The target was Cas2, a bacterial CRISPR-associated endoribonuclease. Its binding site consisted mostly of β-strands, which presented a hydrophobic patch and an exposed strand edge, bordered by polar loops and helical segments. The binder was a 121-residue nanobody. All structures and binding outcomes described here were computed by prediction, and none was measured.

Target sequence: MRSVYLVAYDISCPKRYRKIYPIMRGYGEALQYSVFRSELTDTELHSLKELLWPLLNHDEDRVMIVDLGPIEGRGDNCVEFWGDPIVTPHERSATII

Starting nanobody: QLQLVESGGGLVQAGGSMRLSCAASGTGFILFPGWHRQAPGKQRELVARIAFGIPYYDDSVKGRFTISRDNTKNTVYLQMNSLKVEDTAVYYCAALVITVSGGRIILATYWGQGTQVTVSS

The two are predicted to dock like this:
Amino acid sequence: MRSVYLVAYDISCPKRYRKIYPIMRGYGEALQYSVFRSELTDTELHSLKELLWPLLNHDEDRVMIVDLGPIEGRGDNCVEFWGDPIVTPHERSATII
Amino acid sequence: QLQLVESGGGLVQAGGSMRLSCAASGTGFILFPGWHRQAPGKQRELVARIAFGIPYYDDSVKGRFTISRDNTKNTVYLQMNSLKVEDTAVYYCAALVITVSGGRIILATYWGQGTQVTVSS
Repeated sequence: MRSVYLVAYDISCPKRYRKIYPIMRGYGEALQYSVFRSELTDTELHSLKELLWPLLNHDEDRVMIVDLGPIEGRGDNCVEFWGDPIVTPHERSATII
Repeated sequence: QLQLVESGGGLVQAGGSMRLSCAASGTGFILFPGWHRQAPGKQRELVARIAFGIPYYDDSVKGRFTISRDNTKNTVYLQMNSLKVEDTAVYYCAALVITVSGGRIILATYWGQGTQVTVSS
């Protein structure tokens, strides 16, 4: 069974960020910088966690994973964007992710 | 309900220093914390932001201001050195915040109430 997940991450180091971003692109689609929508089975969620865990500095970094339920249920209809939905660096076009 | 609360503003002489703090009260996942300022009759402008582990500064404050973050306290700081009269403004912290409200997930930019910084000559 596939469920929809919201995955957000706050990484304090550019080197770790550059390693995490390609992993997240393989597991889902960006809704905005550092916020992803992922359609995963339980096995795929476990695999994602196993890939992310060793890359994190557990004192400085944070990852939030929210189970939004089965794809055929409500899914991500419970996600709302208000105001400026992306808070990006002032020099966004020059930022390397 | 999550709030961003600024503190540390006030009156300081030109050439002086001041540190602003922004603390998040409540629950929420906070991304891209930064500082903006607004002088009377002017548009709000970005001063500094942390994104992707990188601090960014407006050219007018580069070398004088330092943004930093303490994740254990969920607090963002703006250290302001070599202050100029032109730095006089209301300073606001802002961030992208993810919250759960009524069974929904809301992604929104939150702003603090602002703190006045006045630099006298």

Numbering ran sequentially along each chain and followed no antibody scheme. In the starting model, F29 of the nanobody's CDR1 lay against target A8, Y9, D10, R62, V63 and M64. CDR2 reached target P14, Y17, Y33 and P89. In CDR3, I105 and L107 paired their backbones with target C78, E80 and W82, much as an extra β-strand would. Framework R69 formed a salt bridge with target D10. Each trial applied mutations to the best design so far, called the parent.

Trial 1 was I30L/L31I/A51V, and in the prediction this variant looked like a far worse binder than the parent. In CDR1, I30 had grazed target D10 and R62, and L31 had rested against D10. A51 in CDR2 had only just reached target P89. The variant could not be placed reliably on the target, so the loss could not be traced to any one of these conservative changes.

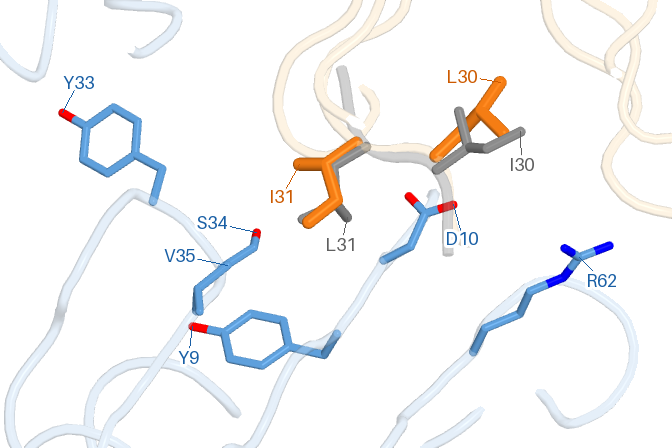
L31I and I30L near target D10, Y33, V35 and R62, with old side chains in gray, new ones in orange and target residues in blue. Each close-up shows one of several predicted models, with close polar atoms joined by dashes; some don't hold up in repeat predictions, and the text doesn't count them.

Following F29N/G53Q/Y56L in trial 2, the modelled complex was far less stable, and its geometry was uncertain. The mutations removed the CDR1 ring from the patch around target A8 and M64, added a CDR2 side chain beside the target's I11–P14 stretch, and replaced the tyrosine that had met target P89. Losing the F29 ring was a plausible cause, though it was not isolated here.

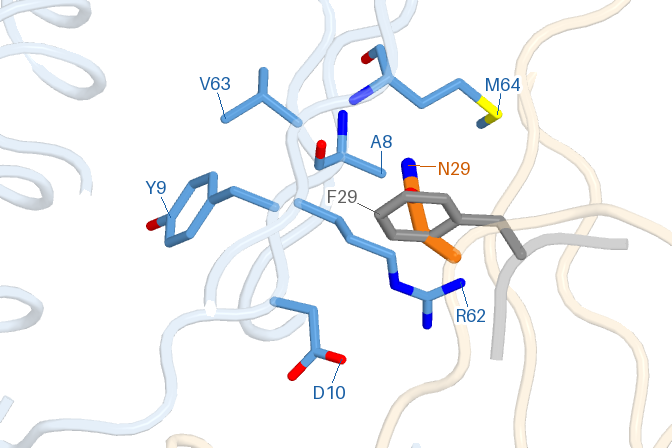
F29N among target A8, Y9, D10, R62, V63 and M64, with the variant laid onto the parent's pose.

Under F32W/G53I/Y56M in trial 3, the interface was predicted to become weaker. Binder F32 in CDR1 had leaned on target Y33, G53 had skimmed target I11–P14, and Y56 had met target P89. Tryptophan and isoleucine may have crowded their sites, but there was no dependable model of the complex to confirm this.

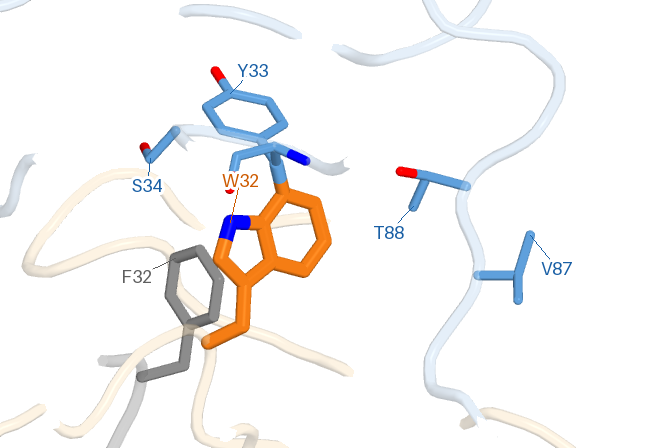
F32W beside target Y33, S34, V87 and T88.

Trial 4 tested L107I, which seemed from the model to bind more strongly than the parent. This CDR3 residue kept its backbone hydrogen bonds to target E80 and W82 and its contact with F81, while its side chain exchanged target V35 for L6. Binder Y56 also gained a contact with target H90. Isoleucine is β-branched and favors extended backbones, so it may have steadied the strand pairing. L107I was carried forward.

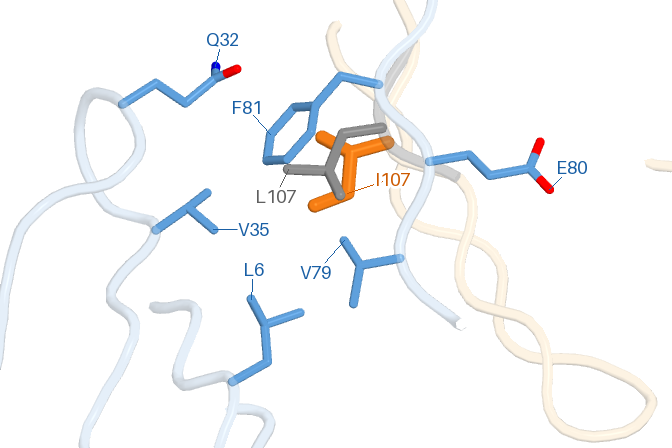
L107I with target L6, V35, E80 and F81.

In trial 5, the Y56Q/I98M/R104Y variant looked like a much poorer binder in the prediction. In the parent, Y56 had touched target H90, while in CDR3 I98 had sat against target M64 and R104 had formed a salt bridge with target E80. Tyrosine could not preserve that charge pair, and methionine brought extra flexibility to a hydrophobic contact. With no clear binding mode for the variant, these explanations remained open.

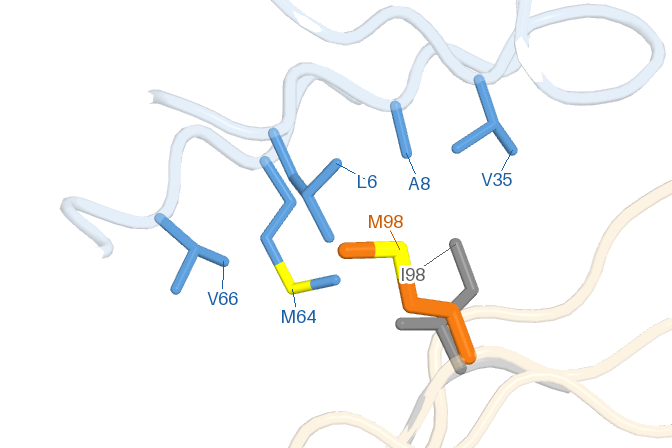
I98M near target L6, A8, V35, M64 and V66.

After F29Y/I30H/G53W in trial 6, the computed complex was much less stable and had no well-defined arrangement. Tyrosine added a hydroxyl to the ring lodged by target A8 and M64, histidine put a polar ring near target D10, and tryptophan added great bulk beside target I11–P14. Any of these might have disturbed the fit.

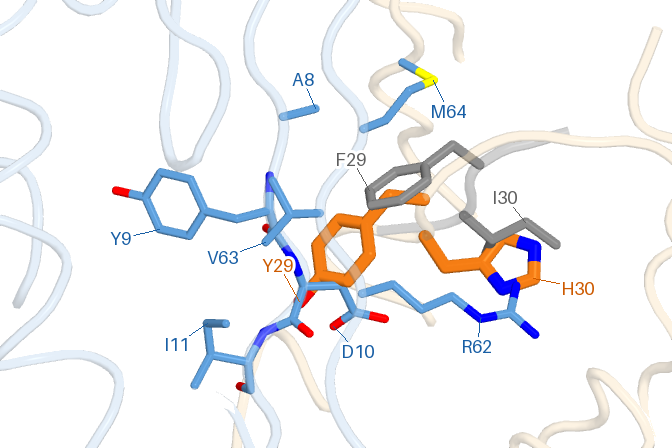
F29Y and I30H near target A8, D10, R62 and M64, with the variant superimposed on the parent's pose.

With A108P in trial 7, the interface was expected to become far weaker. Binder A108 had lain against target W82, directly after the paired stretch of CDR3. Proline restricts the backbone and lacks an amide hydrogen, so it probably distorted that strand, although the variant's placement was too uncertain to show how.

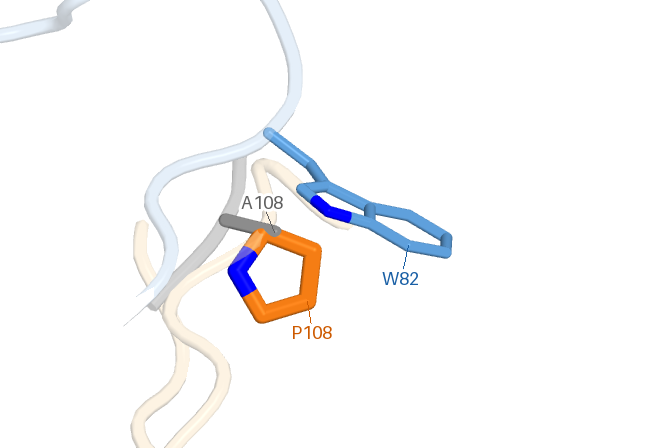
A108P beside target W82.

Trial 8 combined L31T/I54E/I107L, and the variant was predicted to bind far less strongly than the parent. It shortened the CDR1 side chain at target D10, put a charge where I54 in CDR2 had met target P14, and restored the leucine at binder position 107. No reliable complex emerged. The reversal gave up the gain of trial 4, and the loss of hydrophobic side chains may have added to the cost.

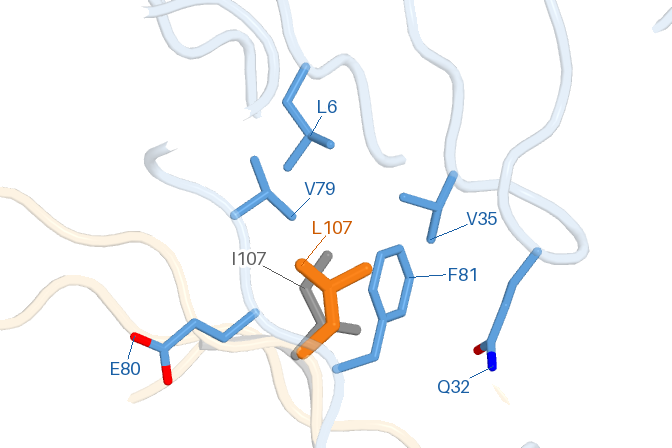
I107L with target L6, V35, E80 and F81.

Trial 9 made I30H alone, which in the model looked like a far worse binder. Binder I30 had only brushed target D10, so its side-chain contacts did not explain the result, and the variant had no trustworthy orientation on the target. Isoleucine may have helped shape CDR1 around F29. This mutation could by itself have accounted for the loss in trial 6.

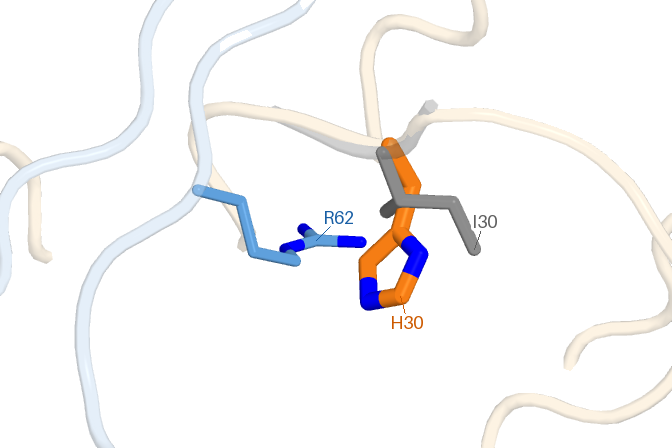
I30H beside target R62.

Following F52N in trial 10, the predicted complex was more stable. The CDR2 phenylalanine had contacted target Y17, Y33, T88 and E91. Asparagine stayed against Y17, reached I11, and hydrogen-bonded to the target's I11 backbone and to S34. Binder F32 gained contact with target S34 and binder A51 with target Y33, while binder I107 lost target L6. A small amide apparently suited this spot because it could satisfy polar groups that a phenyl ring could not. F52N was kept.

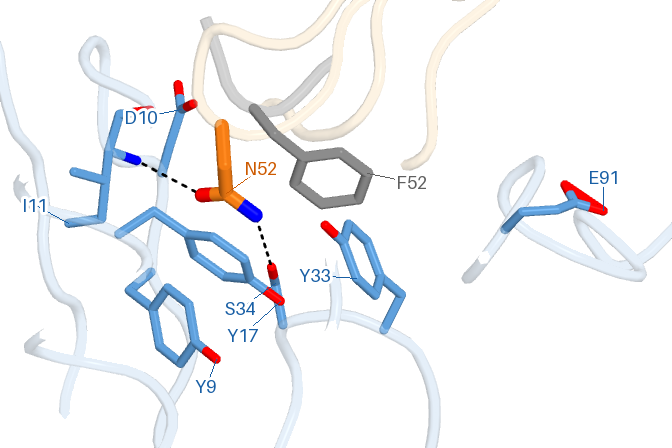
F52N among target I11, Y17, Y33, S34 and E91.

Under F32Y in trial 11, the modelled interface became neither stronger nor weaker. Binder F32 had touched target Y33, S34 and I86. Tyrosine retained the Y33 contact and hydrogen-bonded to target Q32, but gave up the others, and binder N71 lost a hydrogen bond to target S12. Gains and losses seemed to cancel, and the parent was retained.

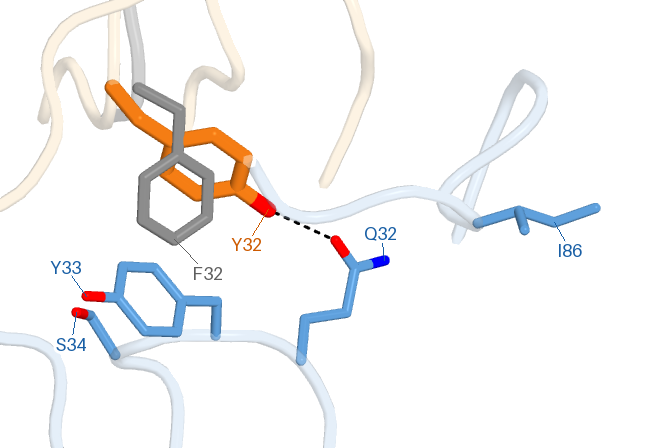
F32Y with target Q32, Y33, S34 and I86.

In trial 12, the A51E/V97A/R104K variant appeared by prediction to bind more strongly than the parent. Binder E51 stayed against target Y33 and formed a salt bridge with target R92, which now also lay near the like charge of binder R49. Binder K104 kept a hydrogen bond to the backbone of target N77 and touched C78, but lacked arginine's salt bridge to E80. CDR3 position 97 had no steady target contact before or after. Binder I105 lost target L68, and T109 lost its hydrogen bond to the target's D84 backbone. The new charge pair was a plausible source of the gain, but it was not tested alone. All three mutations were carried forward.

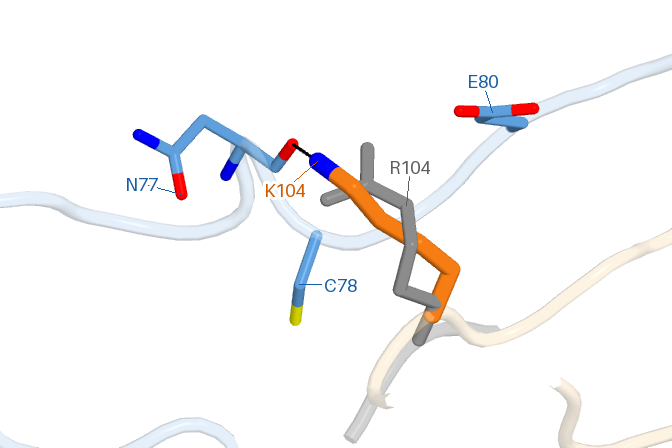
R104K near target N77, C78 and E80.

Trial 13 was T109I, which in the model looked like neither a better nor a worse binder. Both side chains at this CDR3 position only grazed target W82, so added hydrophobicity probably had little to act on. Elsewhere, binder K104 came near the like charge of target R74. The mutation was not kept.

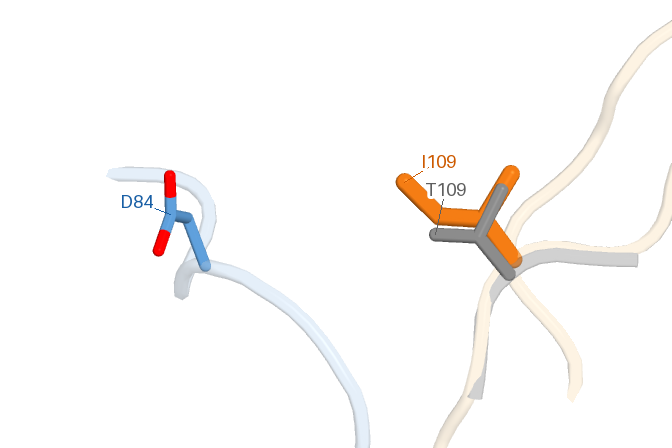
T109I beside target D84.

Following F29Q in trial 14, the computed complex was far less stable. Glutamine still reached target R62 and M64 but lost the ring's contacts with A8, Y9, D10 and V63. The hydrogen bond from binder I30's backbone to target R62 also disappeared, as did the salt bridge from binder E51 to target R92. New contacts elsewhere, including binder I106 with target W82, did not compensate. A flexible polar chain seemed unable to fill the site as phenylalanine had, consistent with trial 2.

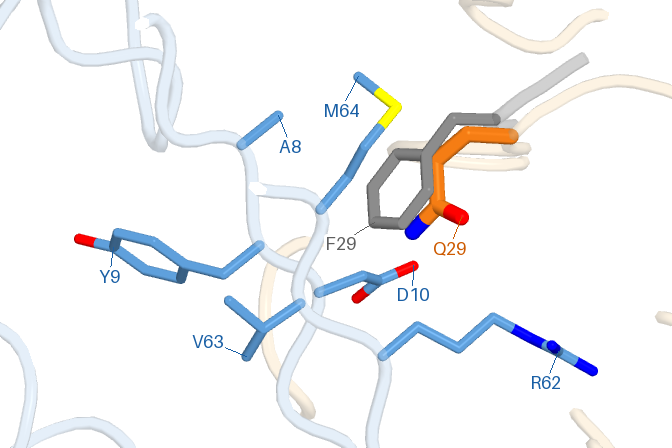
F29Q among target A8, Y9, D10, R62, V63 and M64.

Under Y56M/L96H/K104Q in trial 15, the interface was predicted to become stronger. In CDR3, H96 kept leucine's contact with target I86 and both touched and hydrogen-bonded to target Q32. Binder Q104 remained against target C78 and hydrogen-bonded to E80 instead of the N77 backbone. Binder position 56 stayed peripheral, just reaching target R92. Binder L31 shifted from target D10 to V35, and I106 gained target W82. The new hydrogen bonds may have helped, though no mutation could be credited individually. The set was carried forward.

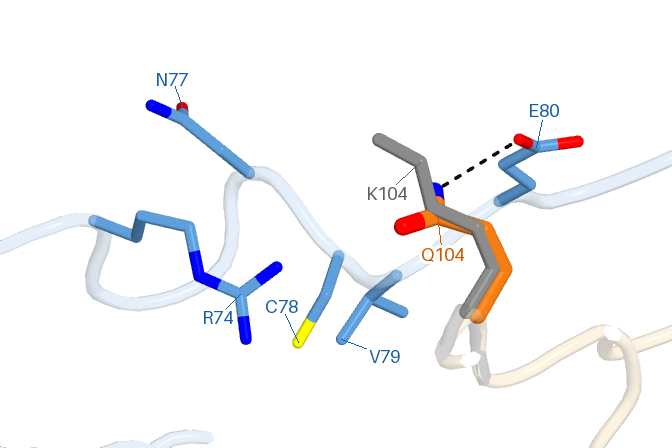
K104Q with target R74, N77, C78, V79 and E80.

Trial 16 tested F32W/R49Y/I98L, which seemed from the prediction to bind much less strongly than the parent. Binder F32 had fitted against target Y33, S34 and I86, R49 in CDR2 had sat near target R92, and I98 had met target M64. Removing a like-charge pair might have been useful, but the variant could not be positioned with confidence. F32W had also appeared in trial 3, which suggested, without proving, that tryptophan was too large there.

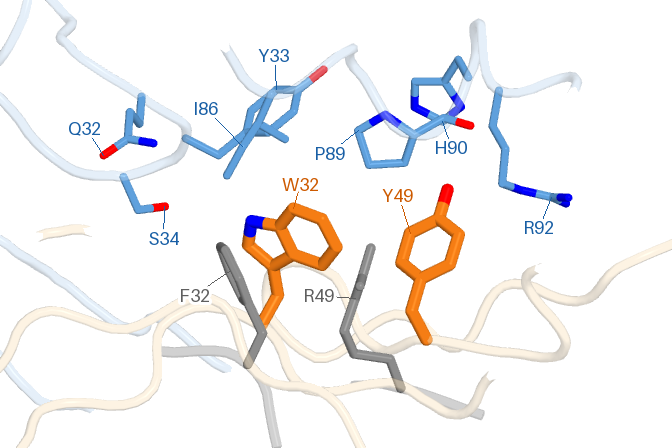
F32W and R49Y near target Y33, S34, I86 and R92.

The best design was the variant from trial 15, carrying A51E/F52N/Y56M/L96H/V97A/R104Q/L107I relative to the start. It was predicted to bind far better than the starting nanobody, and its interface was modelled with confidence.

Final nanobody: QLQLVESGGGLVQAGGSMRLSCAASGTGFILFPGWHRQAPGKQRELVARIENGIPMYDDSVKGRFTISRDNTKNTVYLQMNSLKVEDTAVYYCAAHAITVSGGQIIIATYWGQGTQVTVSS

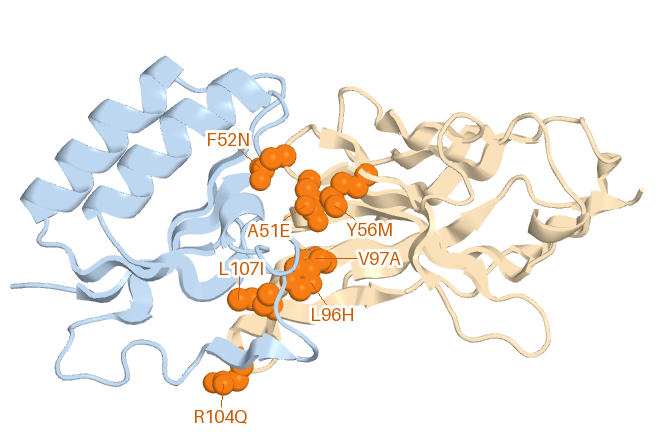
The whole final complex, with the target in pale blue, the nanobody in pale orange and side chains that differ from the start as orange spheres.

The predictions favored a binder that held Cas2 at both its hydrophobic patch and its strand edge. At the patch, they favored phenylalanine at binder position 29, with I30 beside it and I98 also resting on target M64. At the edge, they favored an extended CDR3 whose I105 and I107 paired with the backbone of target C78, E80 and W82, with isoleucine preferred to leucine at 107.

Around these anchors, the models favored polar side chains with specific partners. The clearest case was binder N52, bonding to the target's I11 backbone and S34. Binder E51, H96 and Q104, facing target R92, Q32 and E80 respectively, were supported only as parts of combined mutations. Binder position 32 accepted phenylalanine or tyrosine, and 109 accepted threonine or isoleucine.

The predictions argued directly against glutamine at binder position 29, histidine at 30 and proline at 108. Tryptophan at 32, larger residues in place of G53 and replacements of I98 appeared only in combinations predicted to bind worse, so the case for avoiding them was less certain.